Mutating a nanobody against a Bradyrhizobium cold-shock protein

The target is a cold-shock protein from Bradyrhizobium. Its site is a patch of aromatic side chains on beta strands, bordered by charged residues.

Target sequence: MKTGRIISYNNDRGFGWLRNSDGGPDLFVHVSEFPRGYDPVIGQNVSFEIEFDDRRGKTKAVGVRLI

Starting nanobody: DVQLVESGGGLVQAGGSLRVSCAASGRTFSNQAIGWFRQAPGKEREFVAAINWGSGSTYYADSVKGRFTISRDSAKNTVYLQMNSLKPEDTAVYYCAAGTYWAEDWLDDPDVYVYWGQGTQVTVSS

The predicted pose of the binder on its target:
Amino acid sequence: MKTGRIISYNNDRGFGWLRNSDGGPDLFVHVSEFPRGYDPVIGQNVSFEIEFDDRRGKTKAVGVRLI
Amino acid sequence: DVQLVESGGGLVQAGGSLRVSCAASGRTFSNQAIGWFRQAPGKEREFVAAINWGSGSTYYADSVKGRFTISRDSAKNTVYLQMNSLKPEDTAVYYCAAGTYWAEDWLDDPDVYVYWGQGTQVTVSS
């Protein structure tokens, strides 16, 4: 389990970026990973898991929860 | 919304130089990436270079390092790609793209760029 905050979100494309509290690289997140009914807000503190996207060869954030 | 218009493409002999431009209109945010991609016939779209609009930080594909320089003119809201020592393999349609957050691990992925220009043809003859 990782923690961080939402630093960028694009409503039209349905993705954004999380700042990892651990000081690692910023992480891509798809809108589908947010809680049902949540409208992403810049600055929201979250918990998440990191998953490797085999198709892109890159890591991403999944399973986002508000904290 | 951002609109991007490329210009400056053309025919040039190998070893020559060419500068392409990307004029941006509309609102751009600081820490936003503006980049160049290219696509040759029968190939997938390939990352070339990106610049952080706010900071001026740059990032280059290995295949163009030392030959290409990306720059910006914030007063004209324009990004340039200076291409020197051109090779036939640089022949492609060059696309300007914008709107992604500056995340260096992701700058080479076209899927995270929101806005795209129509492209400008660069042809390098041997």

All structures and binding effects here are computed rather than measured. Numbering is sequential along each chain, not by an antibody scheme. Positions 100 to 114 lie in the binder's CDR3 loop, and the residues they contact belong to the target. Each candidate is built on and compared with the reference, the best design so far.

Problem. Binder Val112 rests against target Phe15, Trp17 and Phe28. Is predicted binding enhanced by mutating valine 112 to isoleucine?

Solution. Yes, it is enhanced, and this candidate becomes the reference. Ile112 retains only the Trp17 contact, so the contacts do not explain the gain.

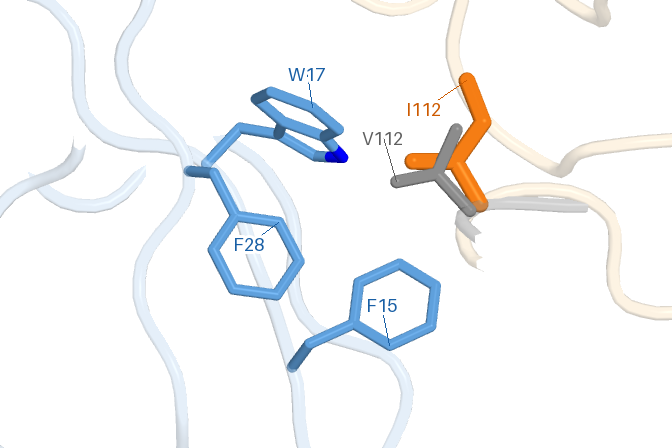
Valine 112 (old, gray) to isoleucine (new, orange), with target Phe15, Trp17 and Phe28 (blue). Only one of the repeated predictions is pictured each time, with dashes for its possible hydrogen bonds; the description keeps to bonds found in a majority of the models.

Problem. Binder Trp106 lies against target Trp17, Phe28, Arg56 and Lys58. Can you tell whether tryptophan 106 to tyrosine improves affinity?

Solution. No, predicted affinity drops. No reliable binding geometry emerges, but the smaller ring probably covers these aromatic and long basic side chains less well.

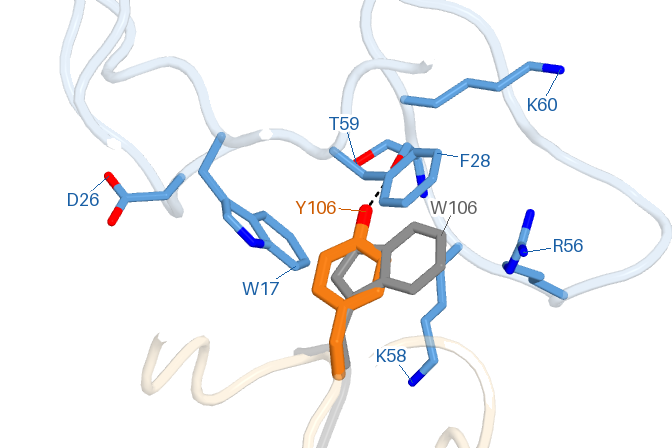
Tryptophan 106 to tyrosine, near target Trp17, Phe28, Arg56 and Lys58.

Problem. Binder Thr100 grazes target Asn10, Asp109 forms a salt bridge with Arg56 and touches Lys58, Ile112 meets Trp17, and Tyr113 makes a backbone hydrogen bond to Arg13. What happens to affinity with threonine 100 to valine, aspartate 109 to glycine, isoleucine 112 to phenylalanine and tyrosine 113 to asparagine?

Solution. Predicted affinity falls sharply, and the binder's placement is uncertain. Losing the salt bridge may contribute, though no mutation is isolated.

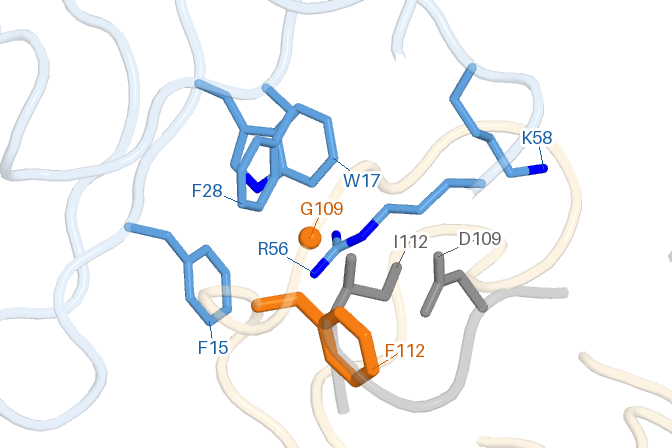
Isoleucine 112 to phenylalanine and aspartate 109 to glycine, overlaid on the reference pose near target Trp17 and Arg56.

Problem. Binder Asp109 pairs with target Arg56. With aspartate 109 to tyrosine alone, would the binder hold on more firmly?

Solution. No, it is predicted to hold less firmly. The new contacts are unclear, but a neutral ring presumably cannot replace the charge pair.

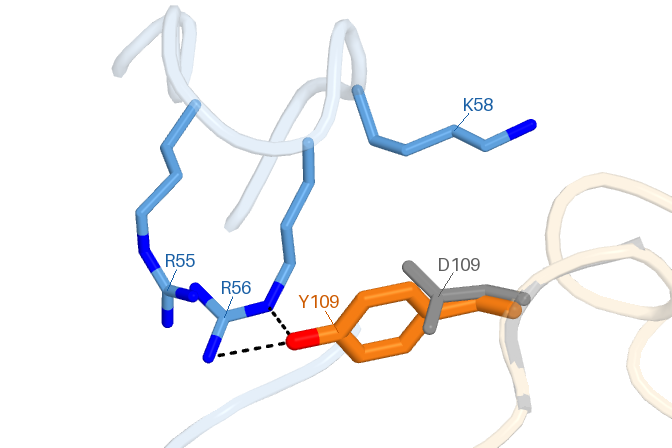
Aspartate 109 to tyrosine, near target Arg55, Arg56 and Lys58.

Problem. Binder Tyr101 touches target Ile7, Ser8, Trp17 and Asp26, hydrogen bonding to Arg19 and Asp26. Asp108 pairs with Lys58, Asp109 with Arg56, and Ile112 meets Trp17. Does combining tyrosine 101 to phenylalanine, aspartates 108 and 109 to tyrosine, and isoleucine 112 to methionine outperform the reference?

Solution. No, it is predicted to underperform badly, without a dependable pose. Removing a hydrogen-bonding hydroxyl and both charges together is a plausible cause.

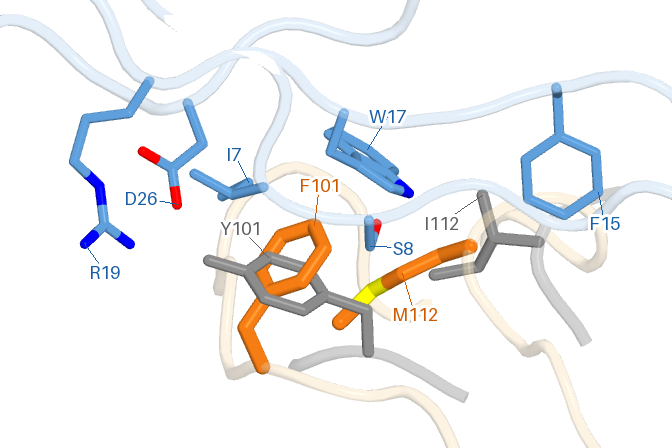
Tyrosine 101 to phenylalanine and isoleucine 112 to methionine, near target Trp17, Arg19 and Asp26.

Problem. Binder Tyr101 and Trp106 both contact target Trp17. Asp105 touches Pro25 and makes a backbone hydrogen bond to Lys58, while Asp111 pairs with Arg56. Is binding enhanced by tyrosine 101 to glutamate, aspartate 105 to tryptophan, tryptophan 106 to glutamate and aspartate 111 to phenylalanine?

Solution. No, predicted binding is greatly diminished. The geometry is unresolved, but carboxylates are probably poor substitutes for rings on this aromatic surface.

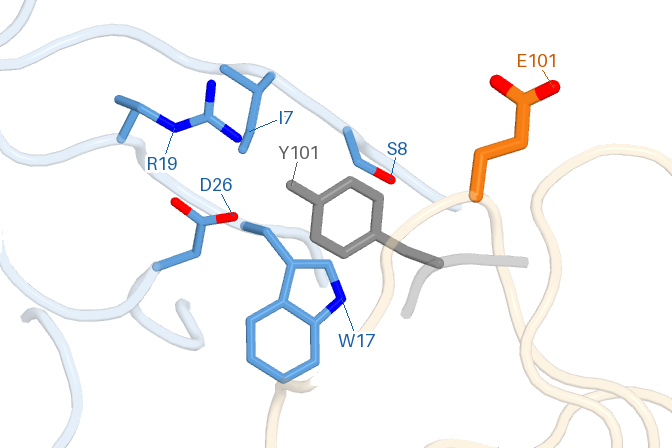
Tyrosine 101 to glutamate, overlaid on the reference pose near target Trp17, Arg19 and Asp26.

Problem. Binder Ile112 leans on target Trp17. Would you expect isoleucine 112 to leucine to improve affinity?

Solution. No, computed affinity drops, leaving no trustworthy contacts. Since these residues are isomers, shape probably matters: isoleucine, like valine, branches at the beta carbon, whereas leucine branches farther out.

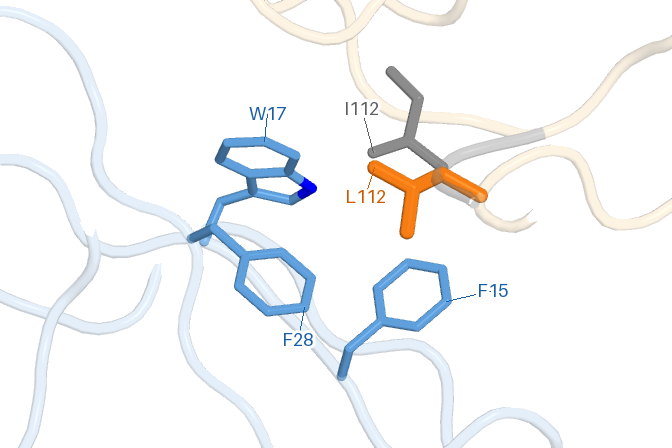
Isoleucine 112 to leucine, near target Phe15, Trp17 and Phe28.

Problem. Binder Tyr101, Ala103 and Trp106 share target Trp17, and Val114 touches Arg13. What happens to affinity with tyrosine 101 to leucine, alanine 103 to methionine, tryptophan 106 to tyrosine and valine 114 to leucine?

Solution. Predicted affinity falls steeply, and the pose is doubtful. Tyr106 is unfavorable alone, and the other mutations may further disturb the fit.

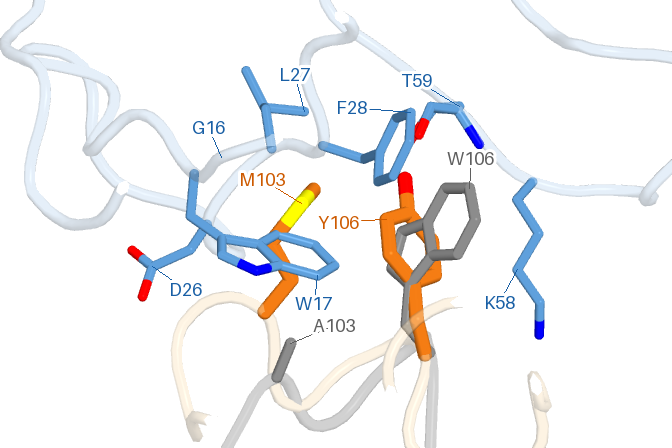
Tryptophan 106 to tyrosine and alanine 103 to methionine, overlaid on the reference pose near target Trp17 and Phe28.

Problem. Binder Asp108 forms a salt bridge with target Lys58. Would aspartate 108 to glutamine give a firmer hold?

Solution. No, the modelled hold is weaker, with no settled geometry. Glutamine is polar but neutral, which suggests that the charge matters.

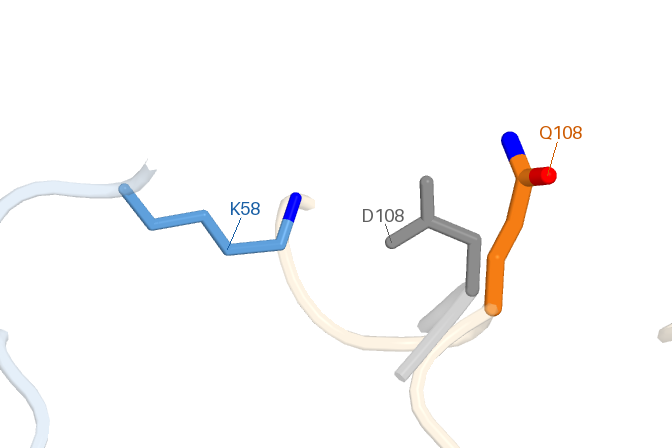
Aspartate 108 to glutamine, near target Lys58.

Problem. Binder Ala103 sits against target Trp17. Does the alanine 103 to tyrosine candidate outperform the reference?

Solution. No, its predicted binding is far poorer. It cannot be placed reliably, perhaps because a ring overfills a space suited to a methyl group.

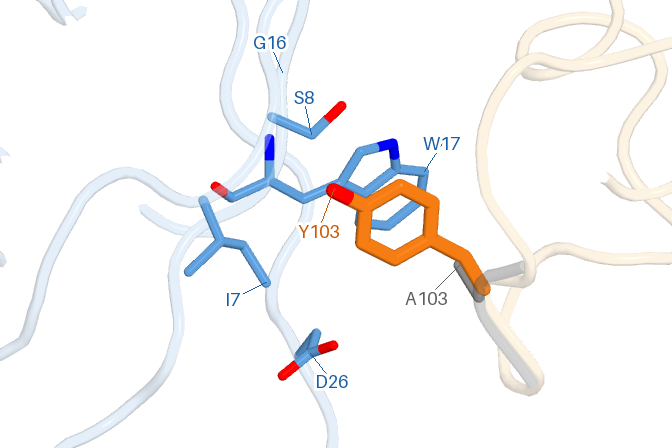
Alanine 103 to tyrosine, overlaid on the reference pose near target Trp17 and Asp26.

Problem. Binder Ile112 offers target Trp17 a nonpolar surface. Is binding enhanced by isoleucine 112 to aspartate?

Solution. No, computed binding is much diminished. The contacts are uncertain, but burying a charge against aromatic rings likely costs hydration with little return.

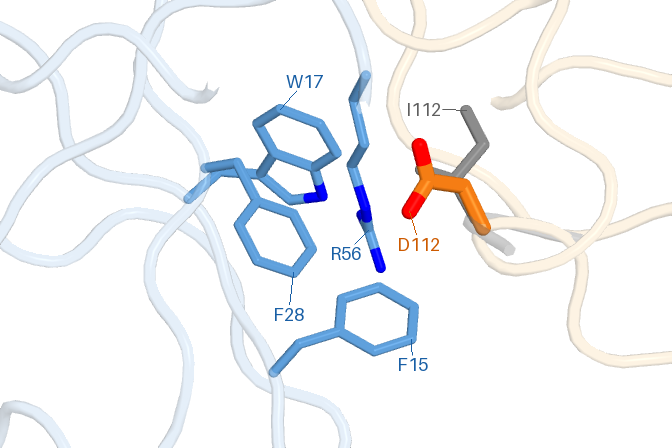
Isoleucine 112 to aspartate, overlaid on the reference pose near target Phe15, Trp17 and Phe28.

Problem. Binder Asp105 and Asp108 engage target Lys58, Asp111 pairs with Arg56, and Ile112 touches Trp17. Can you say whether affinity improves with aspartate 105 to tyrosine, aspartate 108 to glutamate, aspartate 111 to leucine and isoleucine 112 to glycine?

Solution. No, predicted affinity drops markedly, and no convincing complex results. Glycine may remove packing and loosen the loop, although its share cannot be separated.

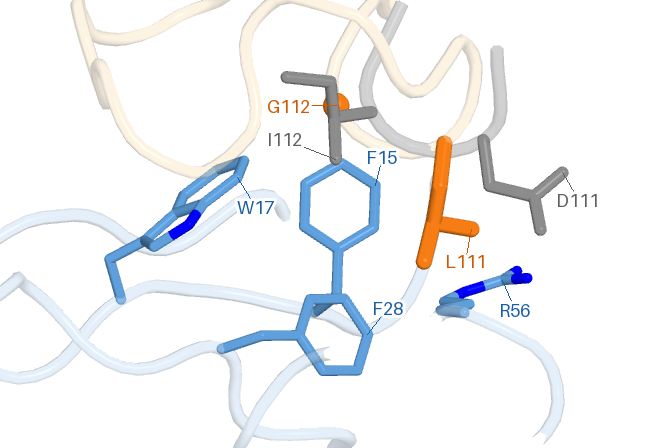
Aspartate 111 to leucine and isoleucine 112 to glycine, near target Trp17, Phe28 and Arg56.

Problem. Binder Ala103, Trp106 and Ile112 contact target Trp17, while Asp108 pairs with Lys58. How does affinity respond to alanine 103 to glycine, tryptophan 106 to arginine, aspartate 108 to tyrosine and isoleucine 112 to leucine?

Solution. Predicted affinity falls heavily, with the arrangement unresolved. Leu112 is unfavorable alone, and Arg106 may be repelled by target Arg56 and Lys58.

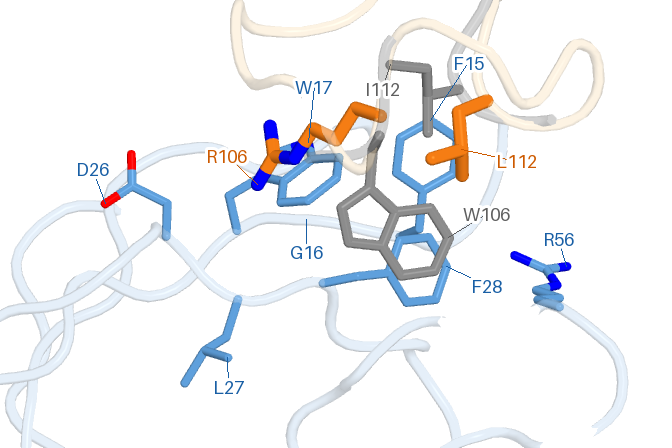
Tryptophan 106 to arginine and isoleucine 112 to leucine, overlaid on the reference pose near target Trp17, Phe28 and Arg56.

Problem. Binder Asp111 forms a salt bridge with target Arg56. Would aspartate 111 to tyrosine make the binder hold more firmly?

Solution. Yes, it is predicted to hold far more firmly, and this candidate becomes the reference. Tyr111 lies against target Phe15, Phe28 and Arg56, with a backbone hydrogen bond to Arg13. Covering more aromatic surface apparently outweighs the lost salt bridge.

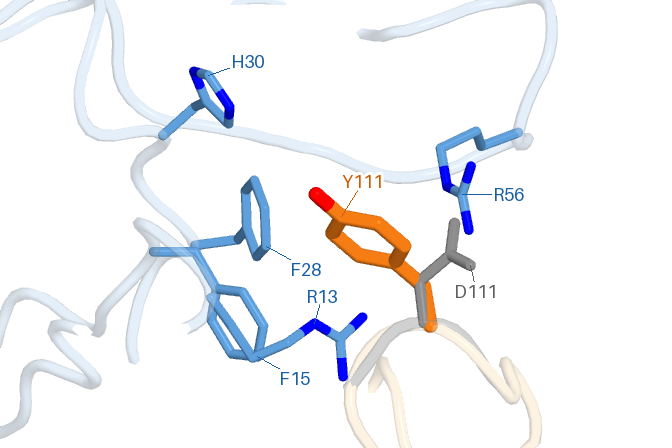
Aspartate 111 to tyrosine, near target Arg13, Phe15, Phe28 and Arg56.

Problem. Binder Phe29, in CDR1, has no steady target contact. Thr100 brushes Asn10, Tyr101 hydrogen bonds to Arg19 and Asp26, and Tyr113 has its backbone bond to Arg13. Does combining phenylalanine 29 to serine, threonine 100 to asparagine, tyrosine 101 to histidine and tyrosine 113 to tryptophan outperform the reference?

Solution. Yes, it is predicted to bind better and becomes the reference. Ser29 still lacks steady contact, Asn100 grazes target Ser8 and Asn10, and Trp113 keeps the backbone bond. His101 retains packing against Ile7, Ser8 and Trp17 and the Asp26 bond, but loses Arg19. Elsewhere, Ile112 gains target Phe28 and Asp105 leaves Pro25. The loop may settle differently, but no single mutation can be credited.

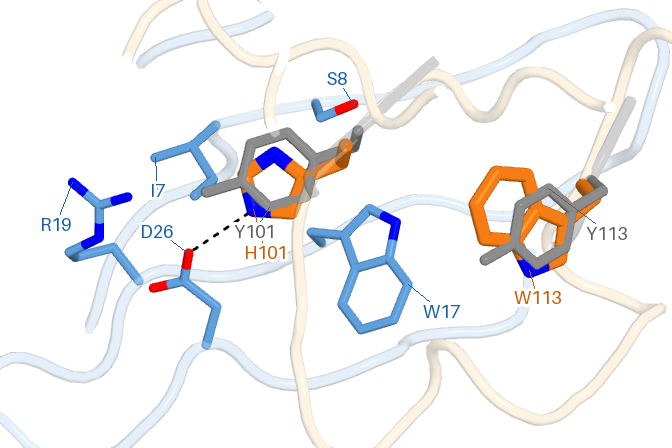
Tyrosine 101 to histidine and tyrosine 113 to tryptophan, with target Trp17, Arg19 and Asp26.

Problem. Binder Asn100 skims target Ser8 and Asn10, His101 bonds to Asp26, Asp105 bonds to Lys58, and Tyr111 covers Phe15, Phe28 and Arg56. Is binding enhanced by asparagine 100 to glutamate, histidine 101 to tyrosine, aspartate 105 to glycine and tyrosine 111 to aspartate?

Solution. No, predicted binding is severely diminished. Glu100 hydrogen bonds to target Asn10, Tyr101 regains Arg19, Gly105 keeps the backbone bond, and Asp111 pairs with Arg56. However, the ring packing at 111 disappears, Ile112 loses Phe28, and Trp106 loses a hydrogen bond to the Thr59 backbone. Given its earlier effect alone, Tyr111 is probably the main loss.

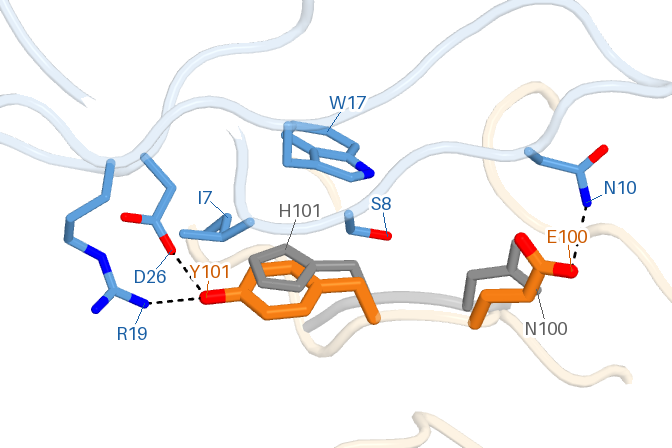
Histidine 101 to tyrosine and asparagine 100 to glutamate, near target Asn10, Arg19 and Asp26.

The best design carries Ser29, Asn100, His101, Tyr111, Ile112 and Trp113. It is predicted to bind far better than the start, with a confidently modelled interface.

Final sequence: DVQLVESGGGLVQAGGSLRVSCAASGRTSSNQAIGWFRQAPGKEREFVAAINWGSGSTYYADSVKGRFTISRDSAKNTVYLQMNSLKPEDTAVYYCAAGNHWAEDWLDDPYIWVYWGQGTQVTVSS

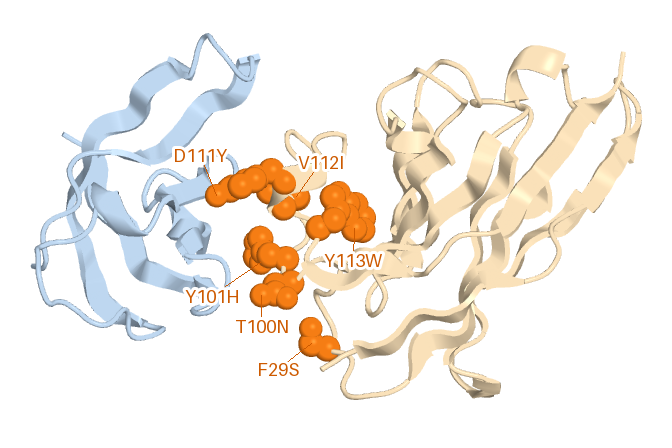
The final complex, with the target pale blue, the binder pale orange and mutated side chains as orange spheres.

The predictions favor a CDR3 that covers target Phe15, Trp17 and Phe28, using tryptophan at 106, tyrosine at 111, beta-branched isoleucine at 112 and a small alanine at 103. Around this core, they favor a ring at 101 that hydrogen bonds to target Asp26, and aspartates at 108 and 109 facing Lys58 and Arg56. They argue against bulk at 103, a smaller ring at 106, leucine or aspartate at 112, neutralizing 108 or 109, and trading the ring at 111 for a salt bridge.